# Reading a nanobody interface on a ParB/Sulfiredoxin domain-containing protein

The starting design is a 120-residue nanobody that sets all three CDR loops against a ParB/Sulfiredoxin domain-containing protein from Desulfatirhabdium butyrativorans.

Target: MSVFDYFIPTERSRILPLSRIQPREAVDPVRLERALEKMALAKSGILPKRRPIQVSCNPSGNYRVIDGNTTYYALVQLGEDAGVVEVVGE

Starting nanobody: QVQLQESGGGLVQPGGSLRLSCTASESMYNLVLVGWYRQISGKERELVARITRSGGFIDYSDSVKGRFTITRDNTKNTVYLQMNSLKRGDTAVYYCNANDTSGRPPEKIWGQGTQVTVSS

Modelled complex:
């Protein structure tokens, strides 16, 4: 598995285990389904790859999603162990 | 909590066919991606096939492409795996899996499995 199958990395990008990331909110199942379809098309080169998930570090040392909540859920659905993120405020 | 139950396993000769069913105990609305995994004796579980609510995303492992077909009937809360041209290497316990998106984080749900044995 390549973590870059779905994402375009940036200079500030990091790879974090999904177990260290907390979603911001529950996901709309319809939005999640569309995200899965778009991510598959991005992996095949038909659509642009996704930007890194924006996260913030909380006091516990884990991370909370700022932007990309649906992408987080899609990665979980796909059984991925990690995602490409940018930590806000670093 | 939603529960998943597999059925349709059995003994079949090489080249034969089987149809597996995975039925959810209630609505699959929050089970966006439902899939079949298998565990070959002595190995870790591996993806076989998975499908979204509308069928707009379907994913097969390379080892089963062209031989297996996954379908989903949301009105019956059931996902099917049609297994054609079975090979001895397909012998495994087949499990249904989903992530329940109503939780934060999502909760993994596994069925108890159904045995498929391909033997002459």
């Amino acid at each position: 598995m390549s973590v870059f199958d779905y994402f375009i990395p940036t200079e500030r990008s990091r790879i974090l285990p999904l177990s260290r990331i907390q979603p911001r909110e529950a996901v709309d199942p319809v939005r999640l389904e569309r995200a899965l379809e778009k991510m598959a098309l991005a992996k095949s080169g038909i659509l642009p790859k996704r930007r890194p998930i924006q996260v913030s570090c909380n006091p516990s040392g884990n991370y909370r999603v700022i932007d990309g909540n649906t992408t987080y859920y899609a990665l979980v659905q796909l059984g991925e162990d990690a995602g490409v993120v940018e930590v806000v405020g670093e | 909590q939603v529960q998943l139950q597999e059925s349709g396993g059995g003994l079949v000769q090489p080249g034969g066919s089987l149809r597996l069913s995975c039925t959810a105990s209630e609505s699959m609305y929050n089970l966006v991606l439902v899939g079949w995994y298998r565990q070959i004796s002595g190995k870790e579980r591996e993806l076989v096939a998975r499908i979204t609510r509308s069928g707009g995303f379907i994913d097969y492992s390379d080892s089963v492409k062209g031989r297996f077909t996954i379908t989903r009937d949301n009105t019956k809360n059931t996902v099917y795996l049609q297994m054609n041209s079975l090979k001895r290497g397909d012998t495994a316990v087949y499990y249904c899996n989903a992530n329940d998106t109503s939780g934060r984080p999502p909760e993994k749900i596994w069925g108890q499995g159904t045995q498929v044995t391909v033997s002459s």

Numbering runs sequentially along each chain, not by an antibody scheme. In CDR1, binder V32 rests against target P29, L32 and E33, while binder L33 meets target Q77. CDR2 hydrogen-bonds to target E33 and reaches A40 and L78. CDR3 lies along the target loop around E25 and the helix bearing Y73 and V76.

All structures and binding outcomes here are computed, not measured. Each round makes one or more swaps in the template, the best nanobody so far.

## Round 1: F57Q

What happens when glutamine replaces this CDR2 phenylalanine?

Prediction: The modelled interaction gets weaker. The ring lies against target A40 and L78, whereas glutamine only grazes L36, E37 and A40, suggesting a loss of useful hydrophobic packing. The template keeps F57.

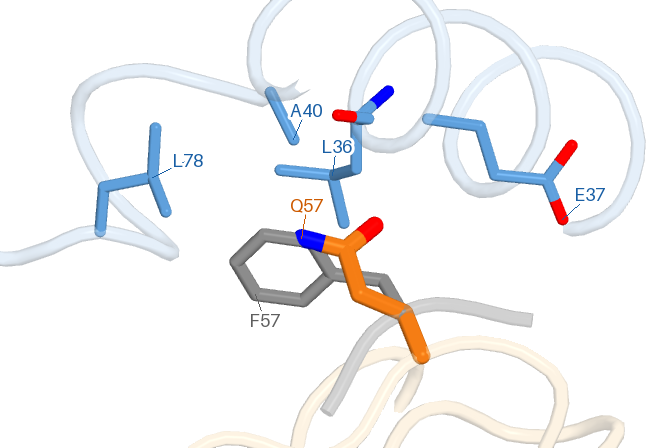
F57Q is shown with the old side chain in gray, the new in orange, and target L36, E37, A40 and L78 in blue. These views use one predicted model apiece and draw its polar contacts as dashes; only those that persist from model to model count as bonds in the text.

## Round 2: G56K

How does lysine fare in place of this CDR2 glycine?

Prediction: Predicted binding is reduced, so G56 stays. Glycine skims target E33 and E37, and lysine settles against E37. The charges look compatible, and the contacts do not explain the decline.

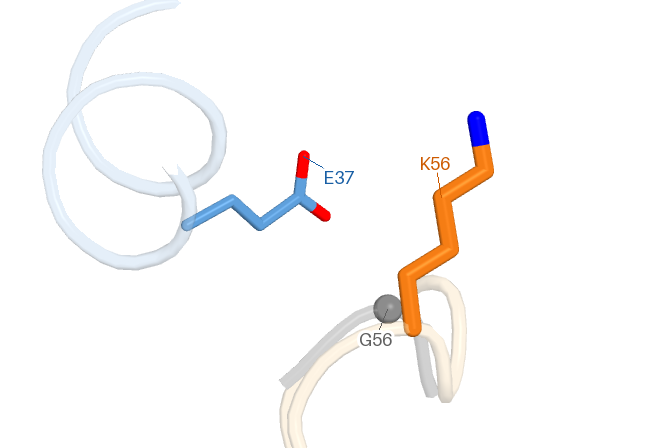
G56K is shown beside target E37.

## Round 3: L33K

What does lysine do at this CDR1 leucine?

Prediction: The modelled interaction gets much weaker, and the swap is dropped. Leucine presses against target Q77 and bonds to it through the binder backbone. The lysine variant cannot be placed reliably, perhaps because a charge is costly to bury here.

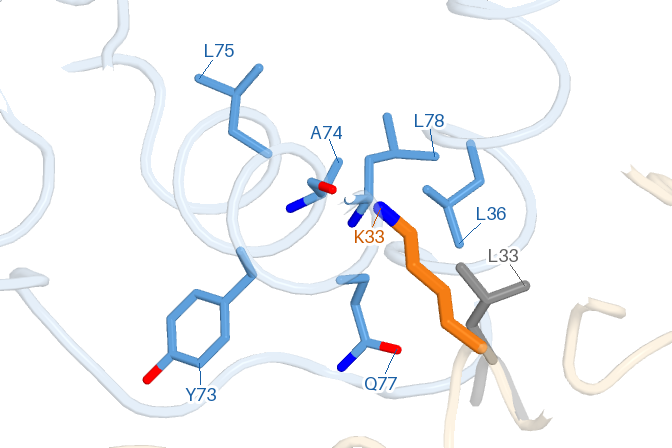
L33K is laid onto the template's pose among target L36, Y73, Q77 and L78.

## Round 4: Y29K, N30V, N99S

What follows from two CDR1 swaps and one in CDR3?

Prediction: Together they reduce predicted binding, and none is kept. Binder Y29 leans on target P29 and binder N30 brushes it, but neither replacement holds a steady contact. Binder S99 touches target Q77 without the backbone hydrogen bond that asparagine makes. Either loss could matter.

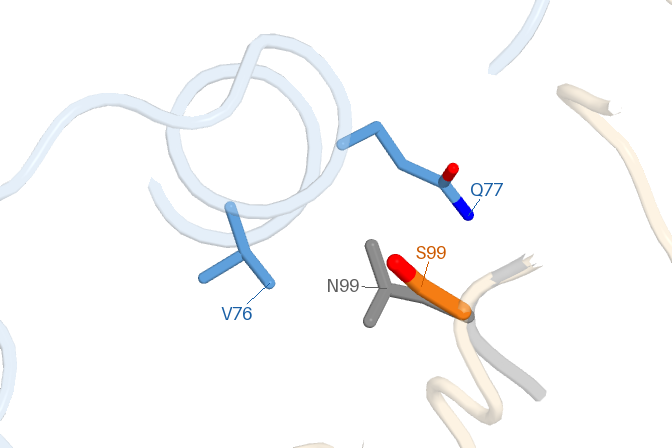
N99S appears with target V76 and Q77.

## Round 5: V32F, R53W, G55E

How do two aromatics and an acid fare across CDR1 and CDR2?

Prediction: Predicted binding is greatly reduced, so the template stands. Binder V32 nestles among target P29, L32 and E33, while binder R53 and G55 make only glancing contacts. The variant has no dependable pose. Crowding or repulsion from target E33 is plausible, but neither is isolated.

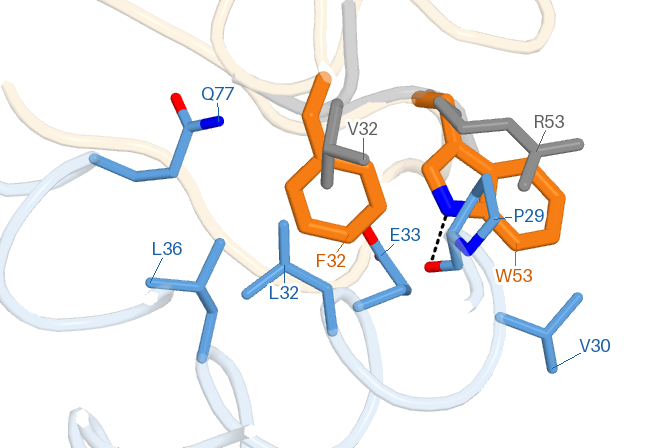
V32F and R53W are drawn near target P29, V30, L32 and E33.

## Round 6: L33F, R104I, P106M

What comes of these hydrophobic swaps in CDR1 and CDR3?

Prediction: The modelled interaction becomes far weaker, and all three are discarded. Binder F33 adds contact with target L36, binder I104 with target A26, and binder M106 with target Q77. However, binder positions 33, 50 and 104 lose hydrogen bonds, which may outweigh the added packing and a new bond from binder N99 to target Q77.

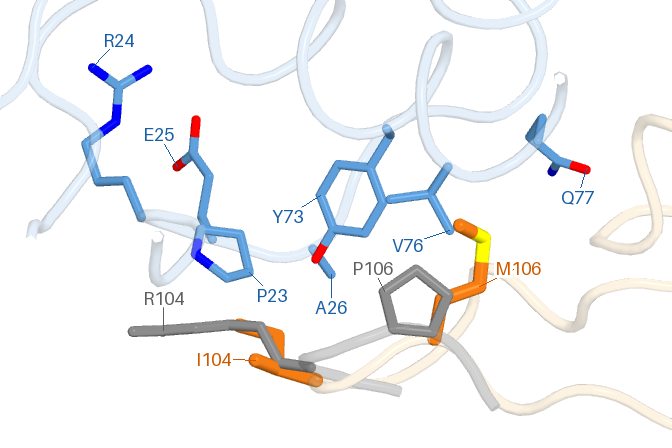
R104I and P106M appear with target E25, A26, Y73, V76 and Q77.

## Round 7: L33Q, G55H, F57N

How does the interface respond to three polar side chains?

Prediction: Predicted binding is sharply reduced, and the template is retained. Binder Q33 and N57 hydrogen-bond to the target backbone at Q77 and L36, respectively, while binder H55, like glycine, hardly meets target E33. The new bonds seem a poor substitute for leucine and phenylalanine packing.

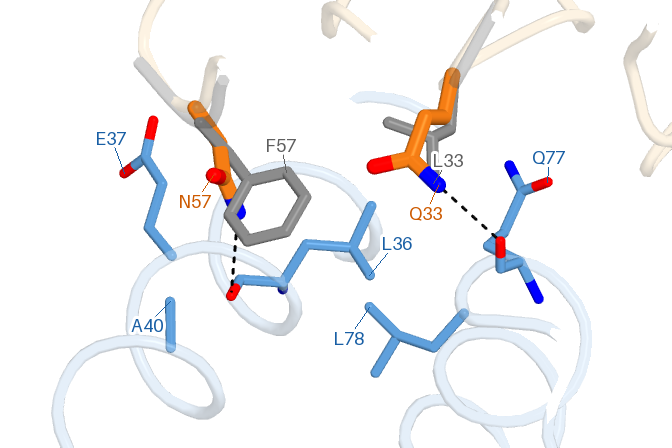
L33Q and F57N are shown with target L36, A40, Q77 and L78.

## Round 8: L33S, R53Y, R104Y

What if leucine becomes serine and two arginines become tyrosines?

Prediction: A much weaker modelled interaction results, and nothing carries forward. In the template, these positions meet target Q77, the E33 region and the E25 loop. The variant's placement is too uncertain to show which contacts survive.

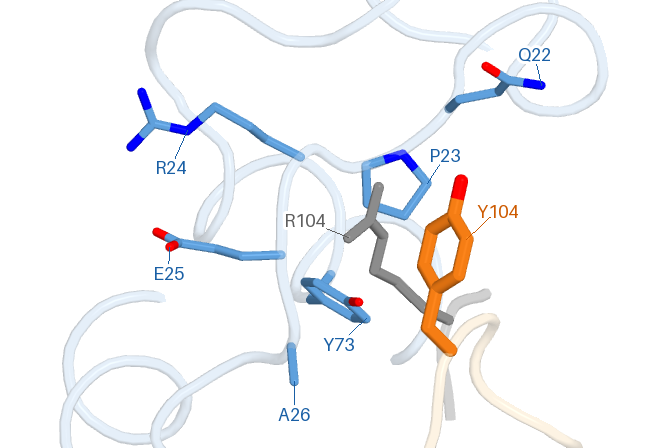
R104Y is drawn beside target P23, R24, E25 and A26.

## Round 9: Y29G, L33I, R104L

What is the effect of removing a ring alongside two aliphatic swaps?

Prediction: Predicted binding is reduced, leaving the template as it is. Binder G29 retains little contact with target P29. Binder I33 touches target L36 and Q77 but lacks leucine's backbone bond, and binder L104 rests on target P23 and E25 without bonding to R24. These effects cannot be separated.

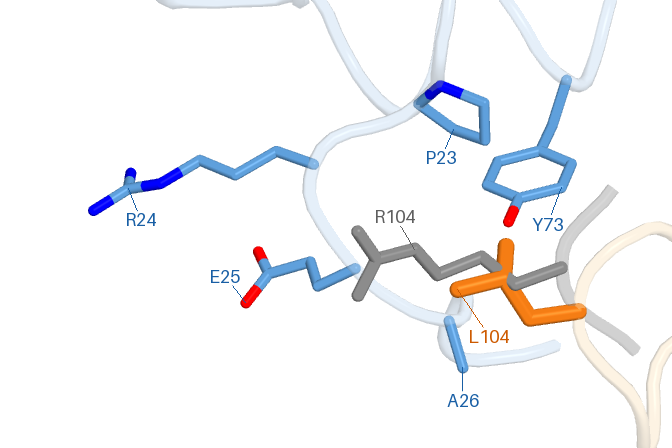
R104L appears with target P23, R24 and E25.

## Round 10: R104V

How does valine alone compare with this CDR3 arginine?

Prediction: The modelled interaction gets stronger, and R104V enters the template. Arginine bonds to the backbone of target R24 but sits near the like-charged target R64. Valine fits against target P23, E25 and A26, and binder T101 gains contact with target Y73. Better packing and less repulsion probably repay the lost bond.

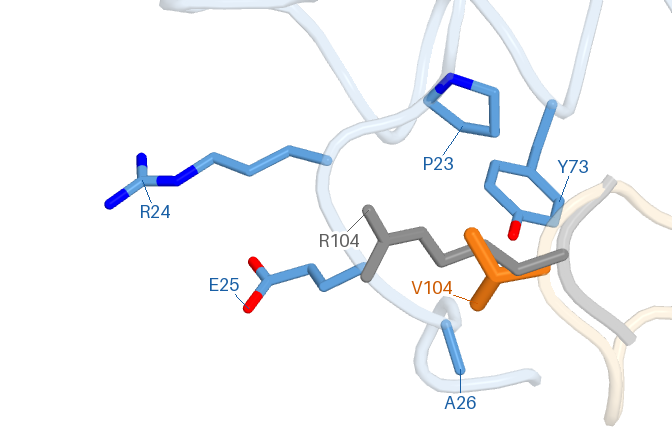
R104V is shown against target P23, R24, E25 and A26.

## Round 11: R53Y

What does this CDR2 tyrosine do by itself?

Prediction: Predicted binding is improved, so the template takes R53Y. At this stage arginine forms a salt bridge with target E33, which tyrosine only brushes. Binder G56 gains a backbone hydrogen bond to target E33, while binder G103 loses one to target Y73. The benefit may come indirectly, from the loop resettling. Round 8, which includes this swap, shows how little a group's result says about one member.

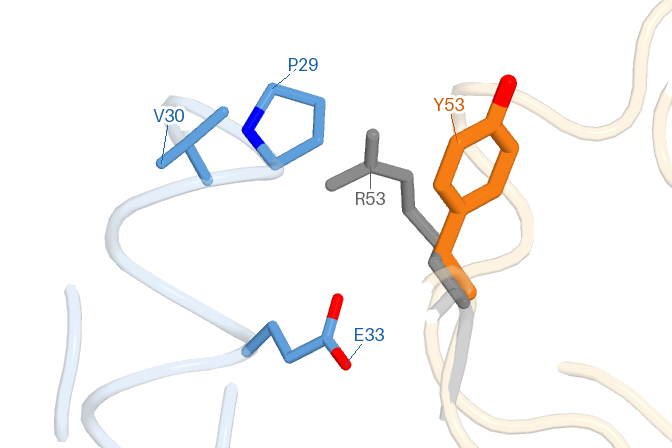
R53Y is drawn with target P29, V30 and E33.

## Round 12: Y29F, G56T, T101I

What happens with one swap in each CDR?

Prediction: The modelled interaction gets stronger, and all three join the template. Binder F29 reaches target V30 as well as P29. Binder T56 keeps the backbone bond to target E33 and adds one from its side chain. Binder I101 extends its contacts from target V27 and Y73 to P29 and L32. The backbones of binder L33 and G55 also pick up bonds to target Q77 and E33, respectively. No single swap can take the credit.

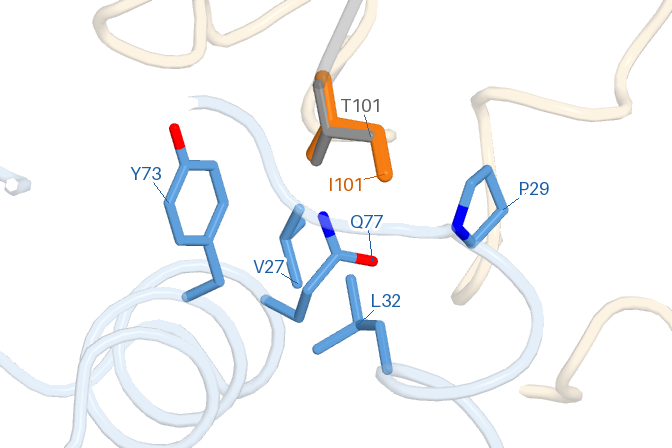
T101I appears among target V27, P29, L32 and Y73.

## Round 13: Y53D, S54K, P106I

How do two CDR2 charges and a CDR3 isoleucine fare?

Prediction: Predicted binding is greatly reduced, and the set is dropped. No trustworthy pose emerges. Aspartate might repel target E33, lysine might disrupt serine's bonds to it, or losing proline might loosen the fit against target Y73 and V76.

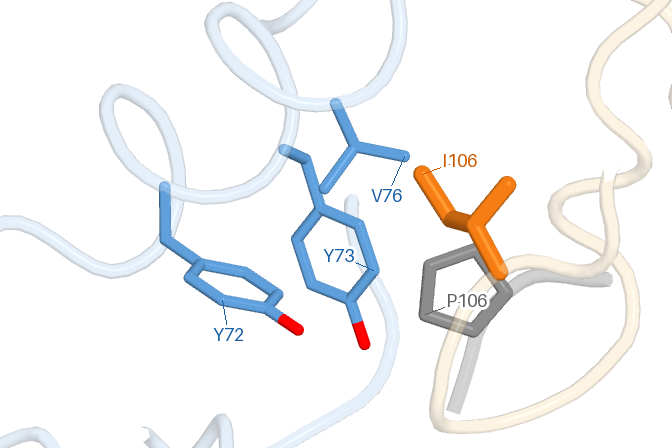
P106I is shown with target Y72, Y73 and V76.

## Round 14: R50M

What if this CDR2 arginine becomes methionine?

Prediction: The modelled interaction gets weaker, so R50 remains. Arginine lies against target L78 and hydrogen-bonds to its backbone. Methionine cannot donate that bond and scarcely reaches the residue, which likely explains the decline.

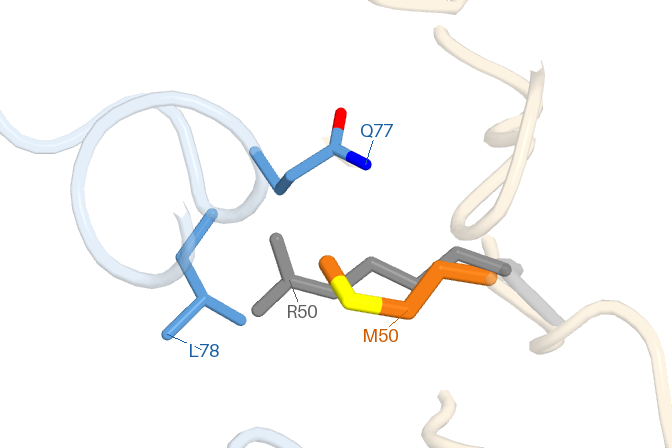
R50M is drawn beside target Q77 and L78.

## Round 15: G103A

What does an added methyl group do here in CDR3?

Prediction: Predicted binding is essentially unchanged, and the template keeps glycine. Both residues only skim target Y73, consistent with a peripheral position.

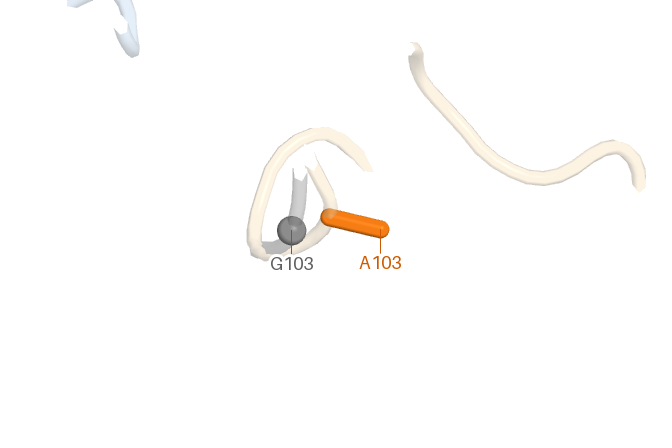
G103A is shown with no target residue near enough to draw.

## Round 16: T52I

How does isoleucine compare with this CDR2 threonine?

Prediction: The swap reduces predicted binding and is not kept. Threonine hydrogen-bonds to target E33, whereas isoleucine merely touches E33 and E37. Binder G55 and T56 also lose their backbone bonds to target E33, although T56 gains a bond to target E37. The hydroxyl appears to help organize this network.

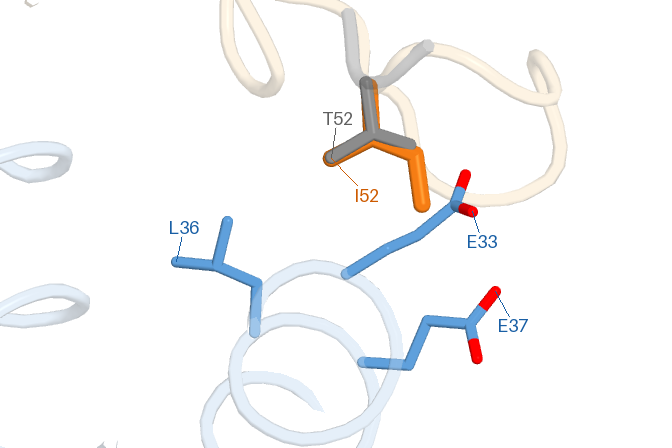
T52I appears with target E33, L36 and E37.

## The final design

The best design carries Y29F, R53Y, G56T, T101I and R104V. Its predicted binding is greatly improved over the start, and its interface is modelled with confidence.

Final nanobody: QVQLQESGGGLVQPGGSLRLSCTASESMFNLVLVGWYRQISGKERELVARITYSGTFIDYSDSVKGRFTITRDNTKNTVYLQMNSLKRGDTAVYYCNANDISGVPPEKIWGQGTQVTVSS

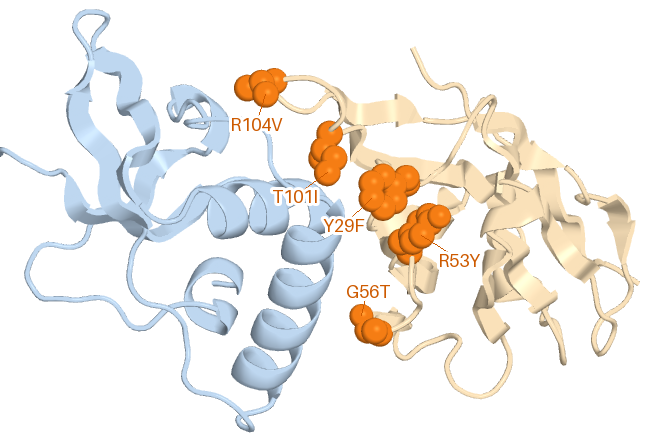
The final complex shows the target in pale blue, the binder in pale orange and the side chains that differ from the start as orange spheres.

## What this target wants

The predictions favor small hydrogen-bond donors around target E33: the hydroxyls of binder T52, S54 and T56, supported by the backbone at 54 to 56. They also favor binder R50 reaching the backbone of target L78, with binder L33 and N99 holding target Q77.

Hydrophobic packing surrounds these bonds. Binder F57 covers target A40 and L78, and a compact, neutral valine at 104 suits the target's P23 to A26 loop. Binder F29, V32 and I101 gather around target P29, and binder P106 rests on target Y73 and V76, though these four are tested only in groups.

The predictions disfavor lysine at binder 33 or 56, a polar amide at 57, and swaps that remove the hydrogen-bonding group at 50 or 52. Every variant lacking L33 has reduced predicted binding, so that leucine is best left in place.